# Antibody variants against a HicB family antitoxin

The target was a type II toxin-antitoxin system HicB family antitoxin.

Target sequence: MKFTIIIEEGEDGYLLSEVVELSGCRSQAKSYEELIRRTRKAILVYLEAEKPQRLTRFVGIRQIDVEA

Starting antibody Fv, numbered sequentially along each chain: VH: EVQLVESGGGLVQPGGSLRLSCAASGFTISSYEMNWVRQAPGKGLEWVGFIYIFAGRPTTEYSTSVKGRFTISRDNSKNTLYLQMNSLRAEDTAVYYCARAAKYPSPDFWGQGTLVTVSS VL: DIQMTQSPSSLSASVGDRVTITCRASSSVVEVHWYQQKPGKAPKLLIYDTDKLESGVPSRFSGSGSGTDYTLTISSLQPEDFATYYCQQYLFNRFTFGQGTKLEIK

The two are predicted to dock like this:
Amino acid sequence: MKFTIIIEEGEDGYLLSEVVELSGCRSQAKSYEELIRRTRKAILVYLEAEKPQRLTRFVGIRQIDVEA
Amino acid sequence: EVQLVESGGGLVQPGGSLRLSCAASGFTISSYEMNWVRQAPGKGLEWVGFIYIFAGRPTTEYSTSVKGRFTISRDNSKNTLYLQMNSLRAEDTAVYYCARAAKYPSPDFWGQGTLVTVSS
Amino acid sequence: DIQMTQSPSSLSASVGDRVTITCRASSSVVEVHWYQQKPGKAPKLLIYDTDKLESGVPSRFSGSGSGTDYTLTISSLQPEDFATYYCQQYLFNRFTFGQGTKLEIK
Repeated sequence: MKFTIIIEEGEDGYLLSEVVELSGCRSQAKSYEELIRRTRKAILVYLEAEKPQRLTRFVGIRQIDVEA
Repeated sequence: EVQLVESGGGLVQPGGSLRLSCAASGFTISSYEMNWVRQAPGKGLEWVGFIYIFAGRPTTEYSTSVKGRFTISRDNSKNTLYLQMNSLRAEDTAVYYCARAAKYPSPDFWGQGTLVTVSS
Repeated sequence: DIQMTQSPSSLSASVGDRVTITCRASSSVVEVHWYQQKPGKAPKLLIYDTDKLESGVPSRFSGSGSGTDYTLTISSLQPEDFATYYCQQYLFNRFTFGQGTKLEIK
């Protein structure tokens, strides 16, 4: 089963994740490897209580530049 | 240095309203999860709610005890967090803390609190 | 919501004692945080993500646990450790605290 995560860097240099398919499933870590490990742990706990939400087939996330 | 200063507490009658403010300095409020936590006199901590932004999207959540009556907002230009409290009840009497969570979801810096007393 | 039940509700102990406080969740949670609160003061984060020490917290504090059962341990109690301790969980962005454990000098 695959899950989509969005990763950001916080102001203090910690990496932050949220799982798109599981509302409120958030994790943090100092490294990418640790973040992924902790996110997997969090997903497993959330799946005990809730099924993932998916409306359509996932194809990607992209960043685009817009001049404003 | 990081500071959080709550204000706006006071005495209010049941059914009344108050707005609490939390002025932040030493960090940008919109870059962190911000929480309200309350403590009734002589009692334990109770989470009230939070606001944070992730992936450009704001999220707010509230405890079931206040949902529908309380609203969290912020003014980024003033670096200030707000708690609008409506339809106040005696059980809302507490010291209200604002708290930052840099290591979310764990509040790591707390203000000194402001007392709200709901009494006739 | 997930309820967090702390044991004991209060505890008397002497300087140098090893103290263990437990926190039980009504269902599985991801991580538990621990806070210290002294009278008239705001709470202070001690342990985040079950077992990680917050900056500036002495190494005599430790945390452990998984699933529904979590513990905070003070290996050798110091005079400044007499306070009330709270656990907290955050599943589904809905935070709940334990009722608190008051640690008093014997």

All structures and binding effects described here were computed, and none was measured.

## 1. Light-chain S28N, Y48G and Y90E

With light-chain S28N, Y48G and Y90E, the binder's predicted hold on the target loosened. In CDR-L1, N28 kept the serine's hydrogen bond to target E48. Glycine at framework position 48 gave up a faint contact with target Y14, while E90 in CDR-L3 formed a salt bridge with target R38. Removing two aromatic side chains may have cost more than the bridge returned, but their separate effects were unknown.

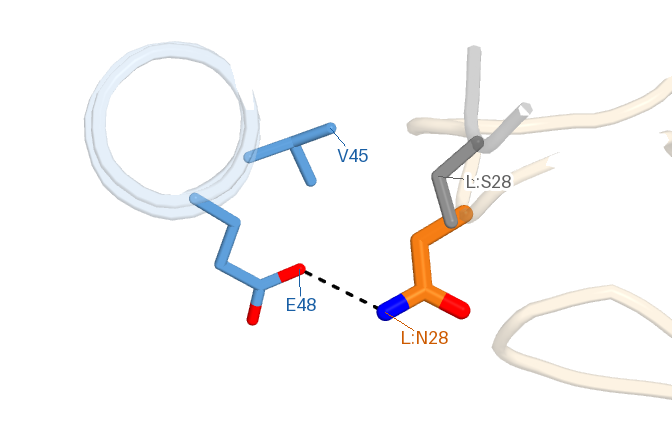
Light-chain S28N near target V45 and E48, with the old side chain gray, the new one orange and target residues blue. In every panel, a dashed line is a polar contact in that particular model; the text goes by what most predictions agree on, which may be fewer bonds.

## 2. Light-chain N93Y

Applied to the baseline, still the starting design, light-chain N93Y was predicted to disfavor binding. In CDR-L3, asparagine had rested against target G24 and hydrogen-bonded to R26. Tyrosine bonded to target E18 instead and lay against S23, G24 and R26. It touched more of the target, but its ring may have been too bulky beside this loop.

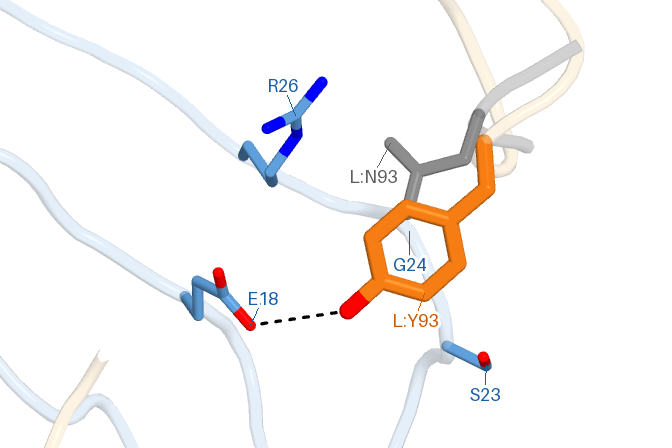
Light-chain N93Y with target E18, S23, G24 and R26.

## 3. Light-chain F95Y

The modelled interaction between the target and the light-chain F95Y variant benefited. Phenylalanine in CDR-L3 had only grazed target R26, and tyrosine made no lasting contact, so the effect was probably indirect. Light-chain Y90 now rested on target G24 and hydrogen-bonded to its backbone, and light-chain V30 gained a backbone hydrogen bond to target K41, although light-chain N93 lost its bond to target R26. This variant became the baseline.

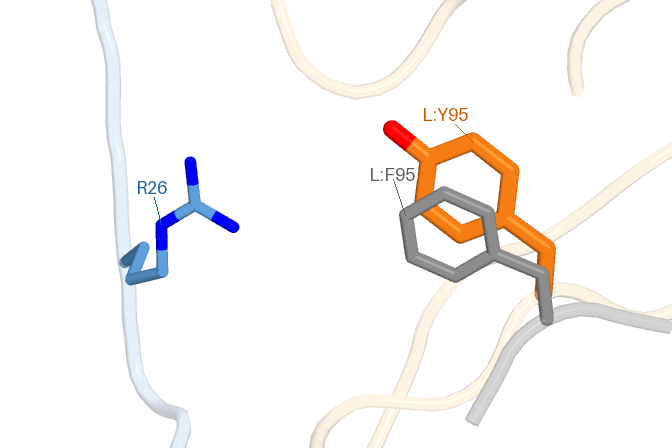
Light-chain F95Y with target R26.

## 4. Light-chain E31N

The light-chain E31N variant's predicted affinity for the target decreased sharply. A salt bridge from CDR-L1 to target K41 became a neutral hydrogen bond, and heavy-chain Y52 stopped packing against target E18. The target helix here presented both R38 and K41, so the loss probably reflected removing a negative charge from a positive patch, more than breaking any one pairing.

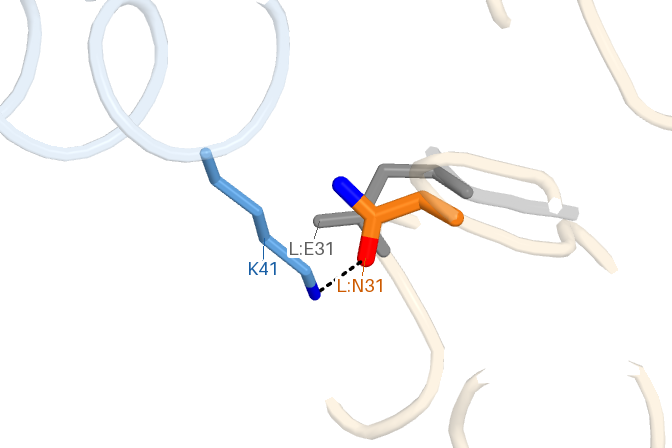
Light-chain E31N with target K41.

## 5. Light-chain V30Y

With light-chain V30Y, the computed grip on the target weakened. Valine in CDR-L1 had nestled against target K41, A42 and V45. Tyrosine kept the backbone hydrogen bond to K41 but packed only against A42. Light-chain L91 and F92 also lost contacts with target Y46, suggesting that the large ring disturbed the fit along the helix.

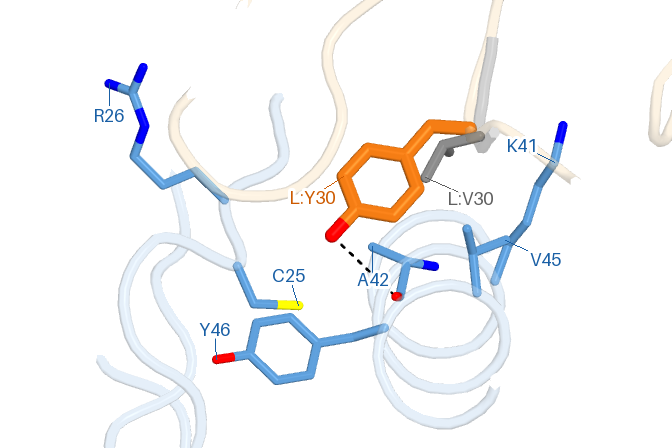
Light-chain V30Y with target K41, A42, V45 and Y46.

## 6. Heavy-chain A55V

Applied to the baseline, heavy-chain A55V was essentially neutral for predicted binding. This CDR-H2 residue kept its backbone hydrogen bond to target E8, a bond that needs no particular side chain. Valine added packing against E8, while light-chain E31 lost its bridge to target K41. The mutation was not kept.

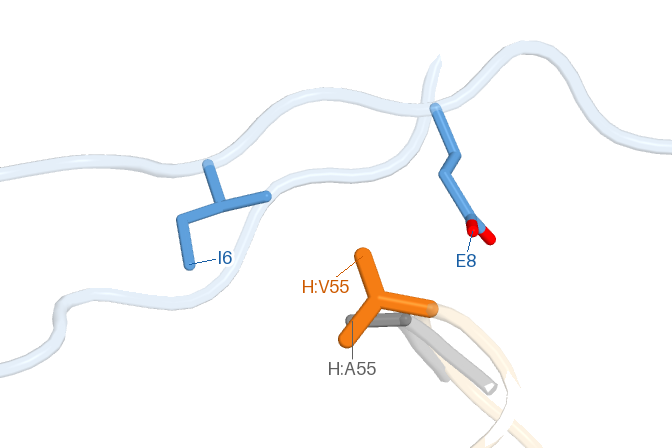
Heavy-chain A55V with target I6 and E8.

## 7. Heavy-chain Y32R and F54G, light-chain F92W

The modelled interaction suffered in the variant combining heavy-chain Y32R and F54G with light-chain F92W. In CDR-H1, R32 turned a marginal contact into a salt bridge with target D12. In CDR-L3, W92 kept contact with target Y46 and E50 but lost A49. The greatest change was in CDR-H2, where F54 had covered target I6, E8, L16, S17 and E18, a surface that glycine hardly reached. That lost packing was a plausible cause, though it was not isolated here.

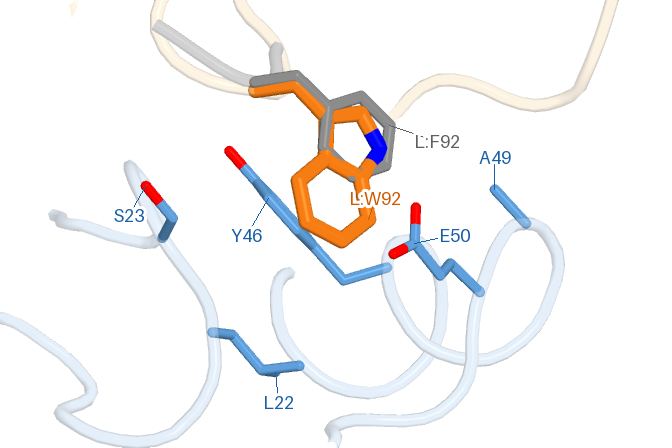
Light-chain F92W with target Y46, A49 and E50.

## 8. Heavy-chain F54Q

The heavy-chain F54Q variant's expected affinity fell. Glutamine hydrogen-bonded to target E18 but abandoned the rest of the ring's footprint, including the hydrophobic I6 and L16. Neighboring heavy-chain A55 also lost its backbone bond to target E8. One polar contact apparently could not replace broad coverage of the target's strands.

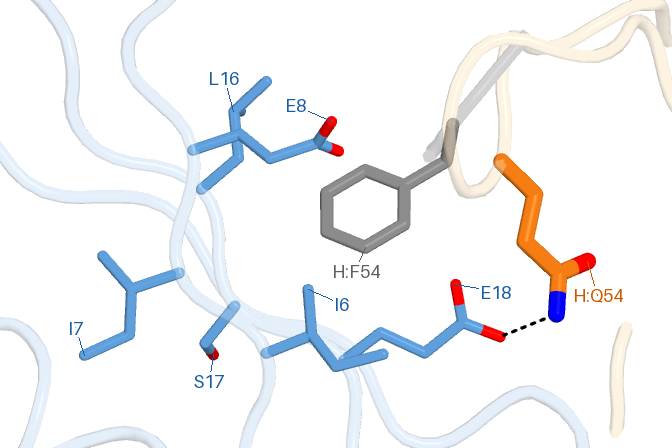
Heavy-chain F54Q with target I6, E8, L16, S17 and E18.

## 9. Heavy-chain Y52K

With heavy-chain Y52K, the predicted hold loosened greatly. Tyrosine in CDR-H2 had hydrogen-bonded to target E18 and packed against both E18 and R26. Lysine formed a salt bridge with E18 but brought positive charge close to R26, and heavy-chain F54 lost much of its packing. A neutral ring with a hydroxyl probably suited this oppositely charged pair because it could engage both and repel neither.

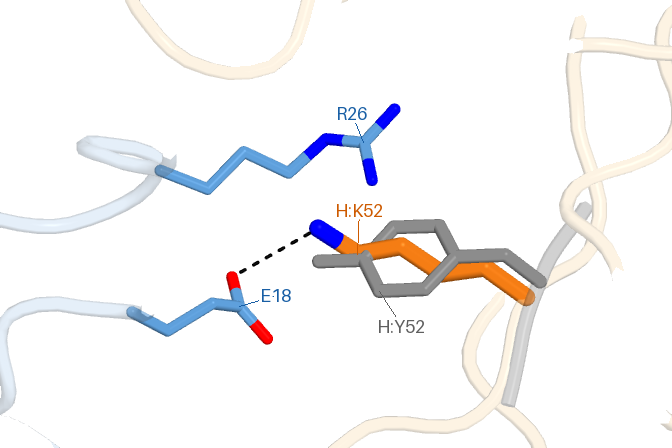
Heavy-chain Y52K with target E18 and R26.

## 10. Light-chain V29F

Applied to the baseline, light-chain V29F strongly disfavored binding in the prediction. Valine had only brushed target V45, and phenylalanine merely brushed V45 and K41. Heavy-chain Y52 lost its packing against target E18, but the contacts did little to explain so large a drop. The ring may have distorted CDR-L1.

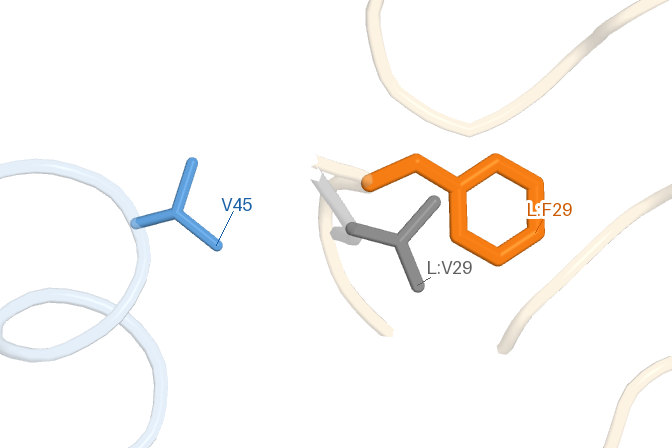
Light-chain V29F with target V45.

## 11. Light-chain L91I

The computed interaction between the target and the light-chain L91I variant was largely unaffected. Leucine in CDR-L3 had lain against target V45 and Y46, whereas isoleucine retained only Y46. This hydrophobic patch seemed to accept either isomer, and the baseline kept leucine.

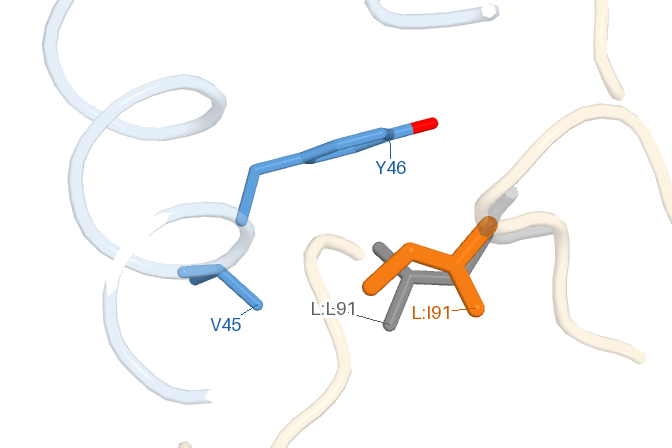
Light-chain L91I with target V45 and Y46.

## 12. Heavy-chain F54L

The heavy-chain F54L variant's predicted affinity decreased. Leucine still packed against target E8 and E18 but no longer against I6, L16 or S17. Taken with the glutamine variant, this suggested that hydrophobicity alone was insufficient and that the site needed the reach and flat face of the ring.

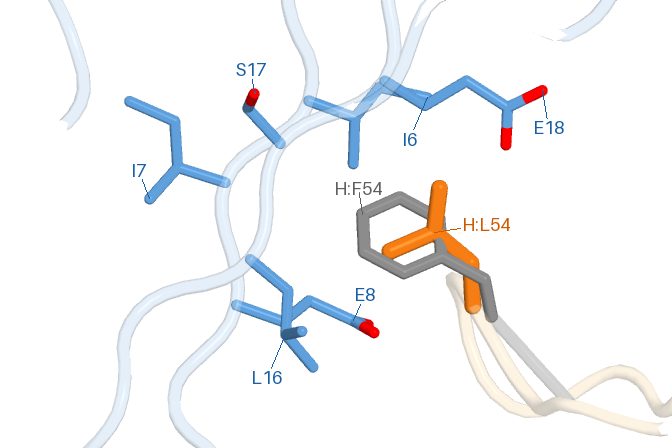
Heavy-chain F54L with target I6, E8, L16, S17 and E18.

## 13. Heavy-chain Y52R and A55S, light-chain E31D

With heavy-chain Y52R and A55S and light-chain E31D, the modelled hold became far weaker. S55 added a hydrogen bond to target E8, and D31 preserved the salt bridge to target K41. R52 bridged to target E18 but, like lysine before it, placed positive charge beside target R26. That resemblance made it the leading suspect, although the other mutations could have contributed.

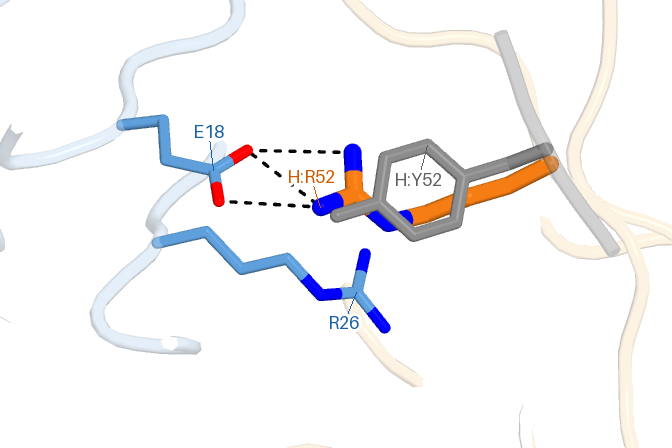
Heavy-chain Y52R with target E18 and R26.

## 14. Heavy-chain P105L and P107F, light-chain F92G

Applied together, heavy-chain P105L and P107F and light-chain F92G were predicted to favor binding. Neither CDR-H3 proline had made steady contact with the target. L105 now packed against target R26, while F107 remained out of contact. Light-chain G92 surrendered packing on target Y46, A49 and E50 and a backbone bond to Y46.

Meanwhile, heavy-chain K103 and Y104 settled against target Y14, and Y104 hydrogen-bonded to target E34. Replacing the rigid prolines may have let CDR-H3 fit more closely, but no single mutation could be credited. All three entered the baseline.

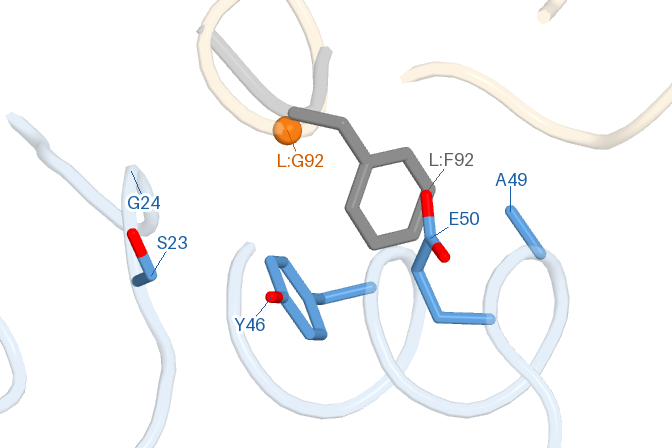
Light-chain F92G with target S23, G24, Y46, A49 and E50.

## 15. Light-chain D49E, Y90F and N93Y

The predicted interaction suffered heavily in the light-chain D49E, Y90F and N93Y variant. In CDR-L2, the longer E49 kept the salt bridge to target R38 but approached the like-charged E34. Without a hydroxyl, F90 lost the hydrogen bonds to target R26 and the G24 backbone. Y93 lost asparagine's bond to target S23, and this mutation had already been unfavorable alone. Each change offered a possible reason for the drop.

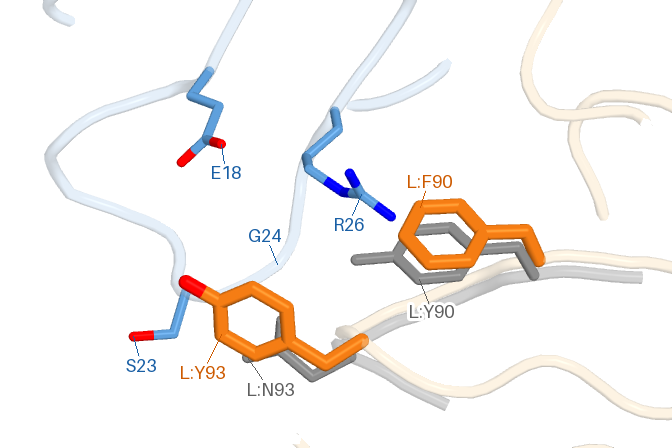
Light-chain Y90F and N93Y with target E18, S23, G24 and R26.

## 16. Heavy-chain A102I

The heavy-chain A102I variant's computed affinity increased. Alanine in CDR-H3 had made a backbone hydrogen bond to target Q28, which isoleucine exchanged for packing against target Y14. Heavy-chain Y32 also gained contacts with target E11 and D12, and heavy-chain R100 formed a salt bridge with D12. The larger hydrophobic side chain probably suited the Y14 ring and helped seat these neighbors. The mutation was carried forward.

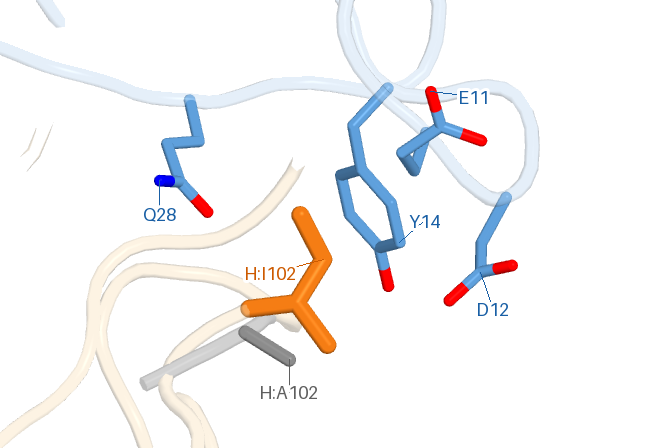
Heavy-chain A102I with target E11, D12, Y14 and Q28.

## 17. Light-chain N93G

With light-chain N93G, the predicted hold was about the same. Glycine lost the hydrogen bond to target S23 and kept only slight contact with G24. Asparagine's contacts therefore seemed dispensable, which supported bulk as the explanation for the earlier tyrosine result. The baseline retained N93.

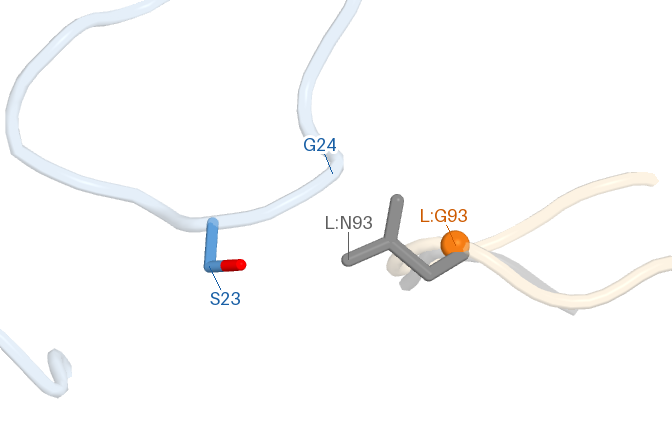
Light-chain N93G with target S23 and G24.

## The best design and what the target favored

The best design was variant 16, carrying heavy-chain A102I, P105L and P107F and light-chain F92G and F95Y. It was predicted to bind far better than the starting antibody, with a confidently modelled interface.

Final sequence: VH: EVQLVESGGGLVQPGGSLRLSCAASGFTISSYEMNWVRQAPGKGLEWVGFIYIFAGRPTTEYSTSVKGRFTISRDNSKNTLYLQMNSLRAEDTAVYYCARAIKYLSFDFWGQGTLVTVSS VL: DIQMTQSPSSLSASVGDRVTITCRASSSVVEVHWYQQKPGKAPKLLIYDTDKLESGVPSRFSGSGSGTDYTLTISSLQPEDFATYYCQQYLGNRYTFGQGTKLEIK

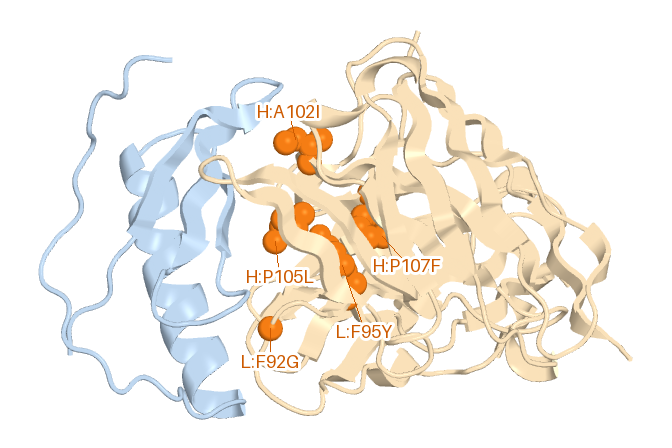
The final complex, with the target pale blue, the binder pale orange and side chains that differ from the start shown as orange spheres.

On the target's strands, the predictions favored aromatic residues in the heavy chain: F54 across target I6 and L16, and Y52 against target E18 and R26. They also favored hydrophobic heavy-chain I102 against target Y14. Heavy-chain Y104 and L105 extended this surface to target Q28 and R26, though neither was tested alone.

Along the target helix, the predictions favored an acidic light-chain residue 31 near target R38 and K41, compact valines at light-chain 29 and 30, and leucine or isoleucine at light-chain 91 against target Y46. Near target G24, they favored tyrosine at light-chain 95, apparently supporting the hydrogen bonds of light-chain Y90, and a small residue at light-chain 93.

The changes to avoid, by these predictions, were positive charge at heavy-chain 52, loss of the ring at heavy-chain 54, loss of charge at light-chain 31, and bulky aromatics at light-chain 29, 30 or 93.